Target, ABM domain-containing protein (bacterial): MSTAAERKEQSEMTNFVLINPFEVPDEVGDDRFLEGWGRAADYMRSQRGFVGSRLHRAVSPDPRFRFVNVAEWASPQDFRAAVTSPEFRAMAAGTPPNHPALYEVVRVV
Starting binder, an 80-residue minibinder: MSEYAERLVPAIRFLLGEARETVEKMNKEQKYAAYQVKRMIEAINEYTEELIEEGGDPEIIKEIEEEKEEIIEKFKKVMS

The binder meets the target along one patch. Part of it is helical, with P86, E87, R89, A90, M91 and A93, plus R32 and R39 from another stretch. The rest is loop: P25, E27 and V28 on one side, S85 and the run G94, T95, P96, P97 on the other. The patch is mostly small and nonpolar, edged by charges.

Two binder helices cover it. On helix 1, Y4, R7 and A11 pack against the target's P86, F14 and L15 reach its A90, R7 pairs with its E87, and E18 pairs with its R39. On helix 2, Y32 lies across the target's loops, Q36 hydrogen-bonds to the backbone of its G94, and E46, Y47 and E50 gather around its R89.

Structures and outcomes here are all computed, not measured; they are what a prediction model expects, and real binding may differ. Each round compares its swaps with the running best, which at first is the starting binder.

Round 1: L8F and F14I

Both residues are on helix 1. L8 only grazes the target's P86, while F14 packs on its A90 and M91. What happens when L8 becomes aromatic and F14 loses its ring?

Result: The pair is predicted to be severely damaging, and the running best stays. The model no longer places the complex confidently, so no new contacts can be read. Isoleucine offers less surface than phenylalanine, which may weaken the hold on A90 and M91, but L8F could share the blame.

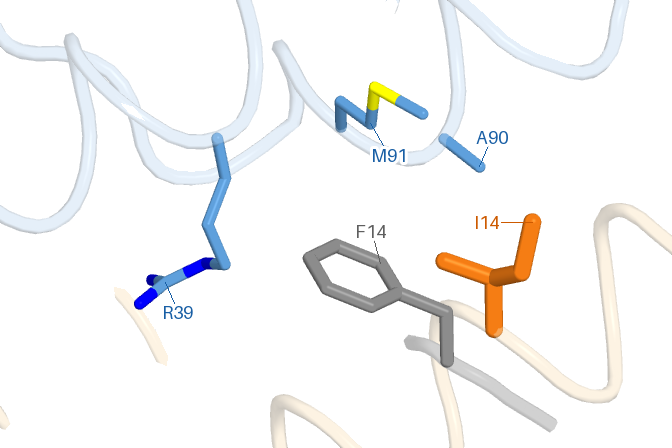
F14I in close-up, with the old side chain gray, the new one orange, and the target's R39, A90 and M91 blue. Here and below, any dashes link polar atoms that lie close in one sampled model; the discussion ignores those that don't recur across predictions.

Round 2: R7Y, F14L and E50L

R7 packs on the target's P86 and forms a salt bridge with its E87. F14 covers A90 and M91. E50, on helix 2, pairs with R89. Can the interface do without both charges and the ring?

Result: Predicted affinity is far lower, so nothing carries forward. The pose is again uncertain. Neither tyrosine nor leucine carries a charge to answer E87 or R89, a plausible cause, though the three swaps cannot be separated.

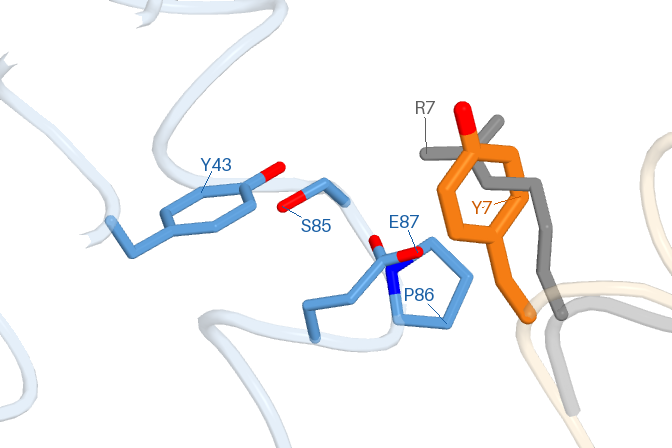
R7Y, laid onto the earlier design's pose, with the target's Y43, S85, P86 and E87.

Round 3: L8F and A11E

L8 brushes the target's P86, and A11, one turn further along helix 1, packs on the same proline. Does a larger ring at 8 suit a glutamate at 11?

Result: This is expected to hurt badly, and the starting binder remains the one to beat. No reliable pose emerges. Glutamate is bulkier than alanine and charged, a poor match for nonpolar P86, but L8F came with it.

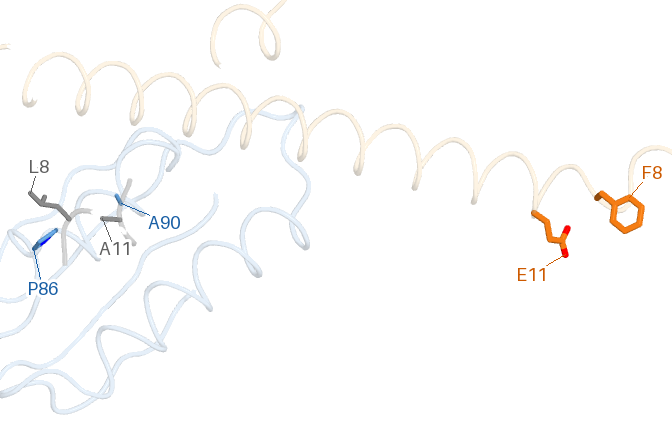
A11E and L8F, laid onto the earlier design's pose, with the target's P86 and A90.

Round 4: L15D

L15 sits on helix 1 and packs on the target's A90. This swap stands alone: what does an acid do there?

Result: It is computed to be strongly unfavorable, and the swap is dropped. The model loses confidence in the binding pose. Here the blame falls on one residue: a charged side chain probably pays a price for facing nonpolar A90.

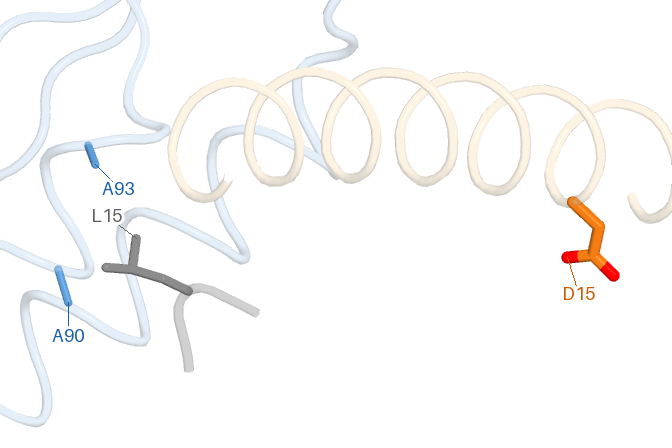
L15D, laid onto the earlier design's pose, with the target's A90 and A93.

Round 5: L15A and R20K

L15 packs on the target's A90; R20, further along, has no steady contact with the target. Is a small nonpolar residue enough at 15, with the positive charge kept at 20?

Result: Apparently not: predicted affinity falls a long way, and the running best is unchanged. The new pose cannot be trusted. Alanine has less surface to lay on A90, which may matter, though R20K's share is unknown.

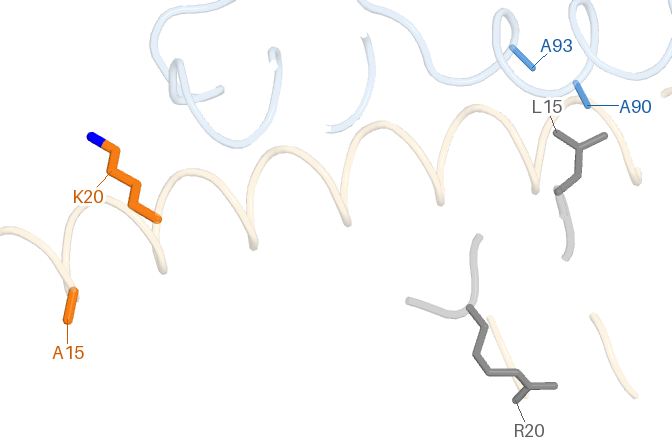
L15A and R20K, laid onto the earlier design's pose, with the target's A90 and A93.

Round 6: L8F, A11D and L15M

These three helix 1 positions face the target's P86 (L8 lightly, A11 closely) and A90 (L15). Does a flexible methionine at 15 work beside an aspartate at 11 and a ring at 8?

Result: The trio is predicted to be highly damaging and is set aside. No dependable contacts can be described. An acid against nonpolar P86 is one likely problem, but the other two swaps are not cleared.

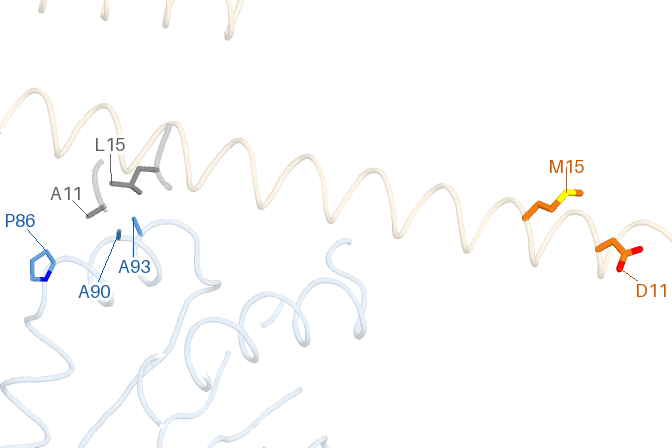
A11D and L15M, laid onto the earlier design's pose, with the target's P86, A90 and A93.

Round 7: Y32H and M40Y

Both are on helix 2. Y32 spreads over the target's P25, E27, V28, P96 and P97. M40 just reaches A93 and G94. What if the ring at 32 shrinks and one appears at 40?

Result: The pair is computed to be favorable, and both swaps carry forward in a new running best. H32 keeps all those contacts except P97, and its backbone hydrogen-bonds to the target's E27. Y40 now packs on A93 and G94. Elsewhere, L8 settles on P86 and Y35 on P97, while Y47 gives up its hydrogen bond to R89. The larger side chain at 40 probably helps fill space, but the pair shares the credit.

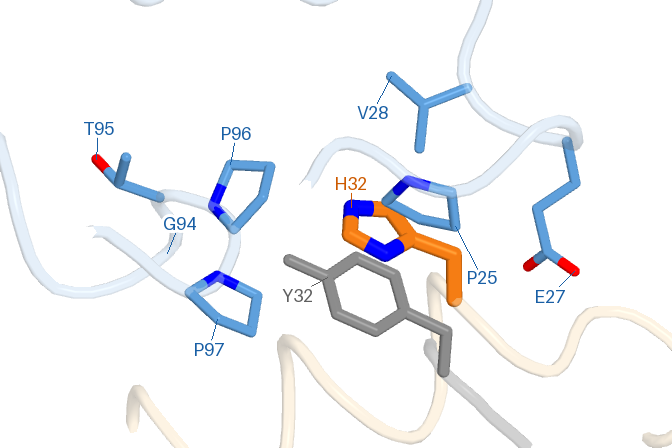
Y32H with the target's P25, E27, V28, G94, T95, P96 and P97.

Round 8: L15I, K31E and E50P

L15 packs on the target's A90, K31 lies at the fringe of E27, and E50 pairs with R89. What follows from reshaping 15, reversing the charge at 31 and putting proline at 50?

Result: The combination is expected to hurt greatly, leaving the round 7 design in place. The pose is unclear. Proline cannot pair with R89 and tends to disrupt helices, so E50P is a suspect, not a proven culprit.

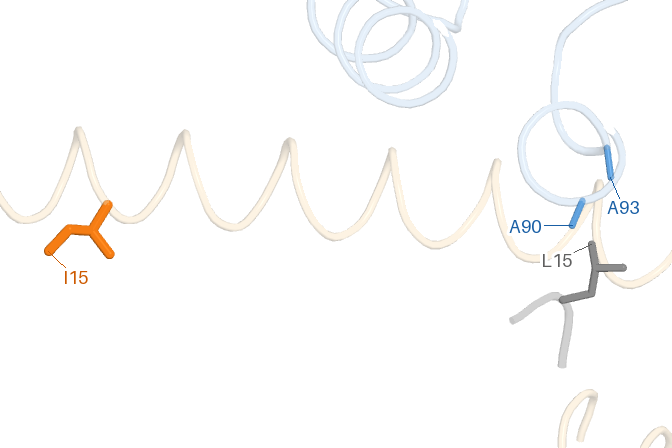
L15I, laid onto the earlier design's pose, with the target's A90 and A93.

Round 9: E18Y, Y35K and K38L

E18 forms a salt bridge with the target's R39, Y35 packs on P97, and K38 has no steady partner. Can these side chains trade character?

Result: Predicted affinity is much lower, and the running best holds. The model offers no trustworthy arrangement. Lysine lacks the aromatic face that tyrosine can lay on a proline, one possible reason among three changes.

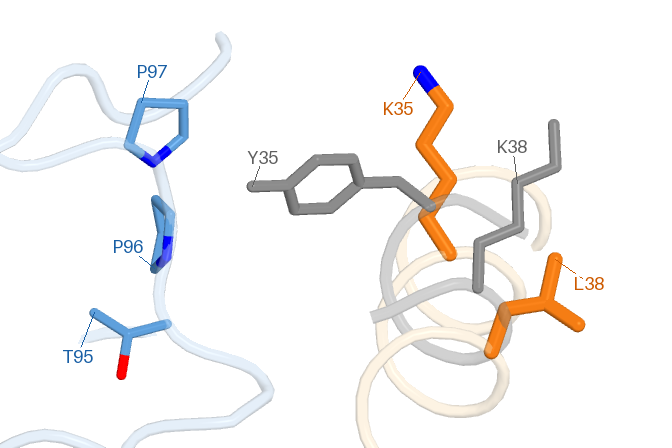
Y35K and K38L with the target's T95, P96 and P97.

Round 10: Y4F

Y4, near the start of helix 1, packs on the target's P86 and, in the running best, hydrogen-bonds to R89. The swap removes only a hydroxyl. Does it matter?

Result: Yes: the change is predicted to be damaging, though less drastically than the earlier failures, and Y4 stays. F4 still packs on P86, but the hydrogen bond to R89 is gone. That lost polar contact is the likely cost.

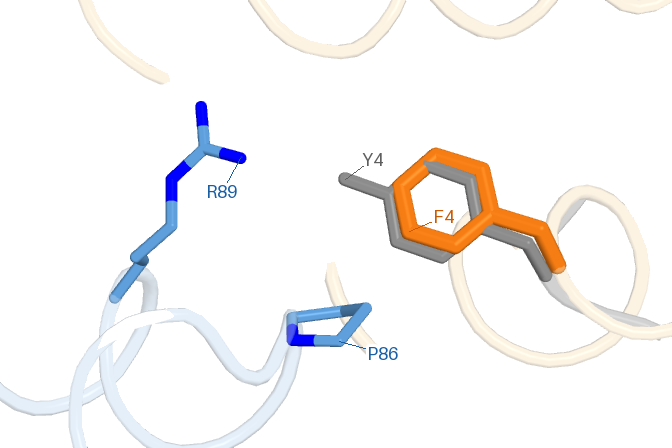
Y4F with the target's P86 and R89.

Round 11: A11E

A11 packs on the target's P86. Glutamate appeared here in round 3 beside L8F; now it comes alone, on the newer background. Is it acceptable by itself?

Result: No. It is computed to be strongly unfavorable, and A11 remains. Confidence in the pose collapses. With no partner swap to blame, the size and charge of glutamate beside P86 are the probable trouble.

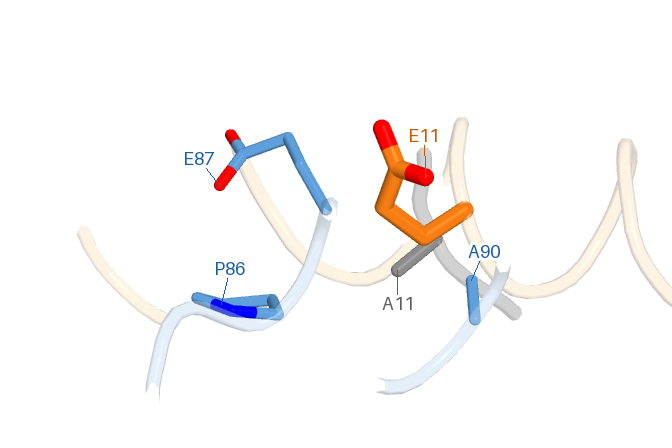
A11E with the target's P86, E87 and A90.

Round 12: L15P, Q30N and A43I

L15 packs on the target's A90. Q30, in the loop before helix 2, skims E27, and A43, on helix 2, skims A93. How do a proline at 15, a shorter amide at 30 and a bulkier aliphatic at 43 fare together?

Result: The trio is predicted to be advantageous, and all three swaps join the running best. P15 touches A90 only lightly and N30 still skims E27, but I43 packs on R89 and A93. The gain comes despite losses: Y4's hydrogen bond to R89, Y47's to the backbone of P86, and E50's salt bridge with R89. Isoleucine's added nonpolar surface may compensate, though the trio is not separated.

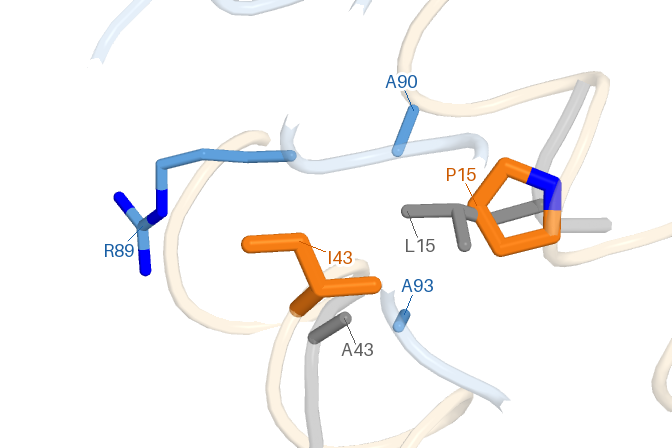
A43I and L15P with the target's R89, A90 and A93.

Round 13: R7L, L8F and F14L

R7 packs on the target's P86 and pairs with E87, L8 packs on P86, and F14 covers A90 and M91. Would an exchange of leucines and a phenylalanine serve as well?

Result: It is expected to hurt severely, so the round 12 design stands. No confident contacts remain to compare. Leucine cannot pair with E87, which may contribute, but the three effects are tangled.

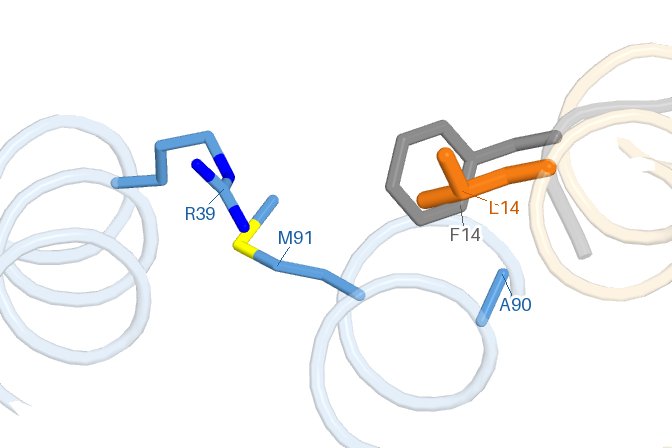
F14L with the target's R39, A90 and M91.

Round 14: R7H, F14W and Y35K

R7 holds the target's P86 and E87, F14 its A90 and M91, and Y35 its P97. Does a larger ring at 14 fit alongside histidine at 7 and lysine at 35?

Result: Predicted affinity drops sharply, and none of the three is kept. The pose is unreliable. Tryptophan is bulkier than phenylalanine and may not fit, but this round cannot isolate it.

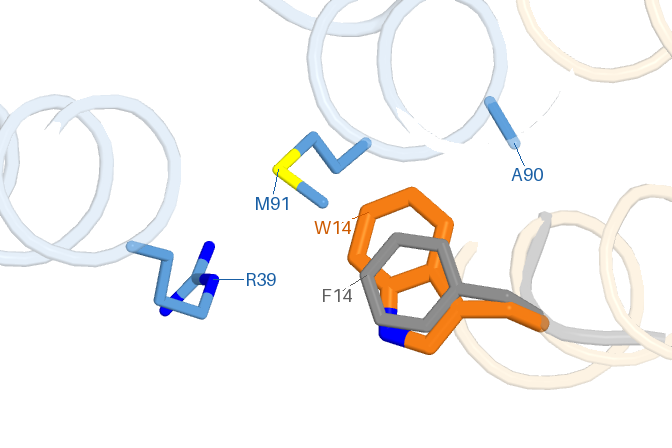
F14W, laid onto the earlier design's pose, with the target's R39, A90 and M91.

Round 15: A11L and E46L

A11 packs on the target's P86; E46, on helix 2, forms a salt bridge with R89. Can nonpolar bulk replace both?

Result: The pair is computed to be very unfavorable, and the running best survives. L11 does gain contact, packing on P86, E87 and A90, and Y47 regains its hydrogen bond to the backbone of P86. But L46 merely grazes R89, R7 leaves P86, F14 leaves A90, and H32's backbone bond to E27 disappears. The larger side chain at 11 may push neighbors aside, with the lost charge at 46 an equally open explanation.

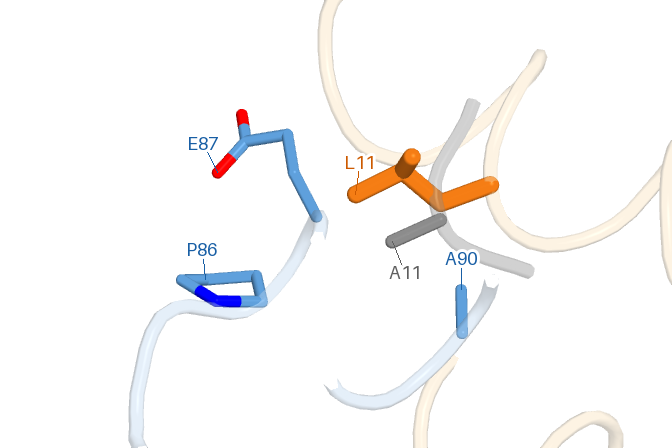
A11L with the target's P86, E87 and A90.

Round 16: Y47L

Y47, on helix 2, now only packs on the target's P86, its earlier hydrogen bonds having gone. Is the ring still needed?

Result: It seems not: the swap is predicted to be advantageous and is carried forward. L47 packs on P86 just as Y47 did. Elsewhere, P15 packs on A90 and E50 recovers its salt bridge with R89. A compact nonpolar side chain appears sufficient here, though the contacts do not show why those neighbors improve.

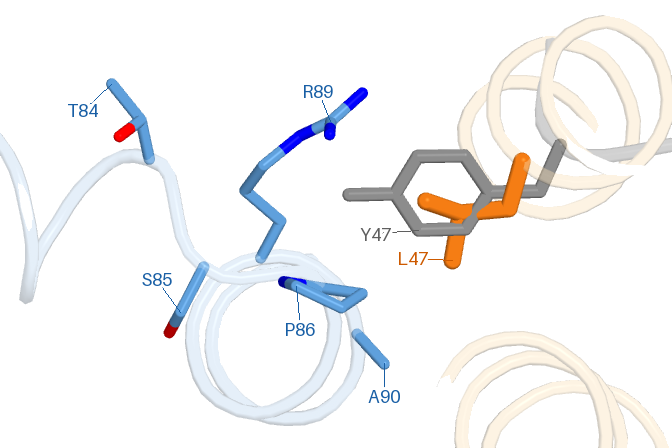
Y47L with the target's T84, S85, P86, R89 and A90.

The round 16 design is the overall best, predicted to be far better than the start: MSEYAERLVPAIRFPLGEARETVEKMNKENKHAAYQVKRYIEIINELTEELIEEGGDPEIIKEIEEEKEEIIEKFKKVMS

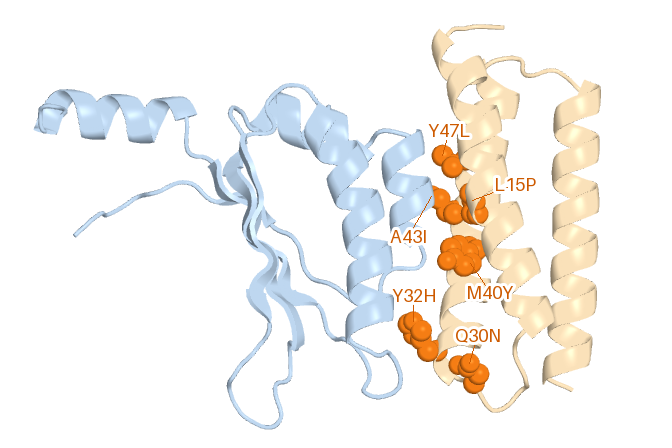
The whole final complex, target pale blue and binder pale orange, with side chains that differ from the start as orange spheres.

What this target wants

Around the target's P86, the predictions favor snug, mostly nonpolar contact: L8, a small A11 and L47. Glutamate at 11 fails even alone; aspartate and leucine there fail only in company. Phenylalanine at 8 appears only in failing combinations. Y4 is preferred to phenylalanine in the one direct test, although its hydrogen bond later vanishes without preventing a gain.

Against A90 and M91, F14 is the safest choice: isoleucine, leucine and tryptophan all sit in failed combinations. Position 15 should avoid aspartate, which fails alone. Proline is accepted there within a successful trio, while alanine, methionine and isoleucine occur only in failures.

For the charged edge, the predictions favor R7 facing E87, and E46 and E50 facing R89. Swaps that remove these charges fail, but always with others, and E50's bridge can lapse without spoiling a design.

Along the loops and A93, H32, Y35, Y40 and I43 supply contact, and Q36 holds the backbone of G94. Lysine at 35 is best avoided, though it was never tested alone. The gains at 32, 40 and 43 likewise came in groups, so their individual worth remains open.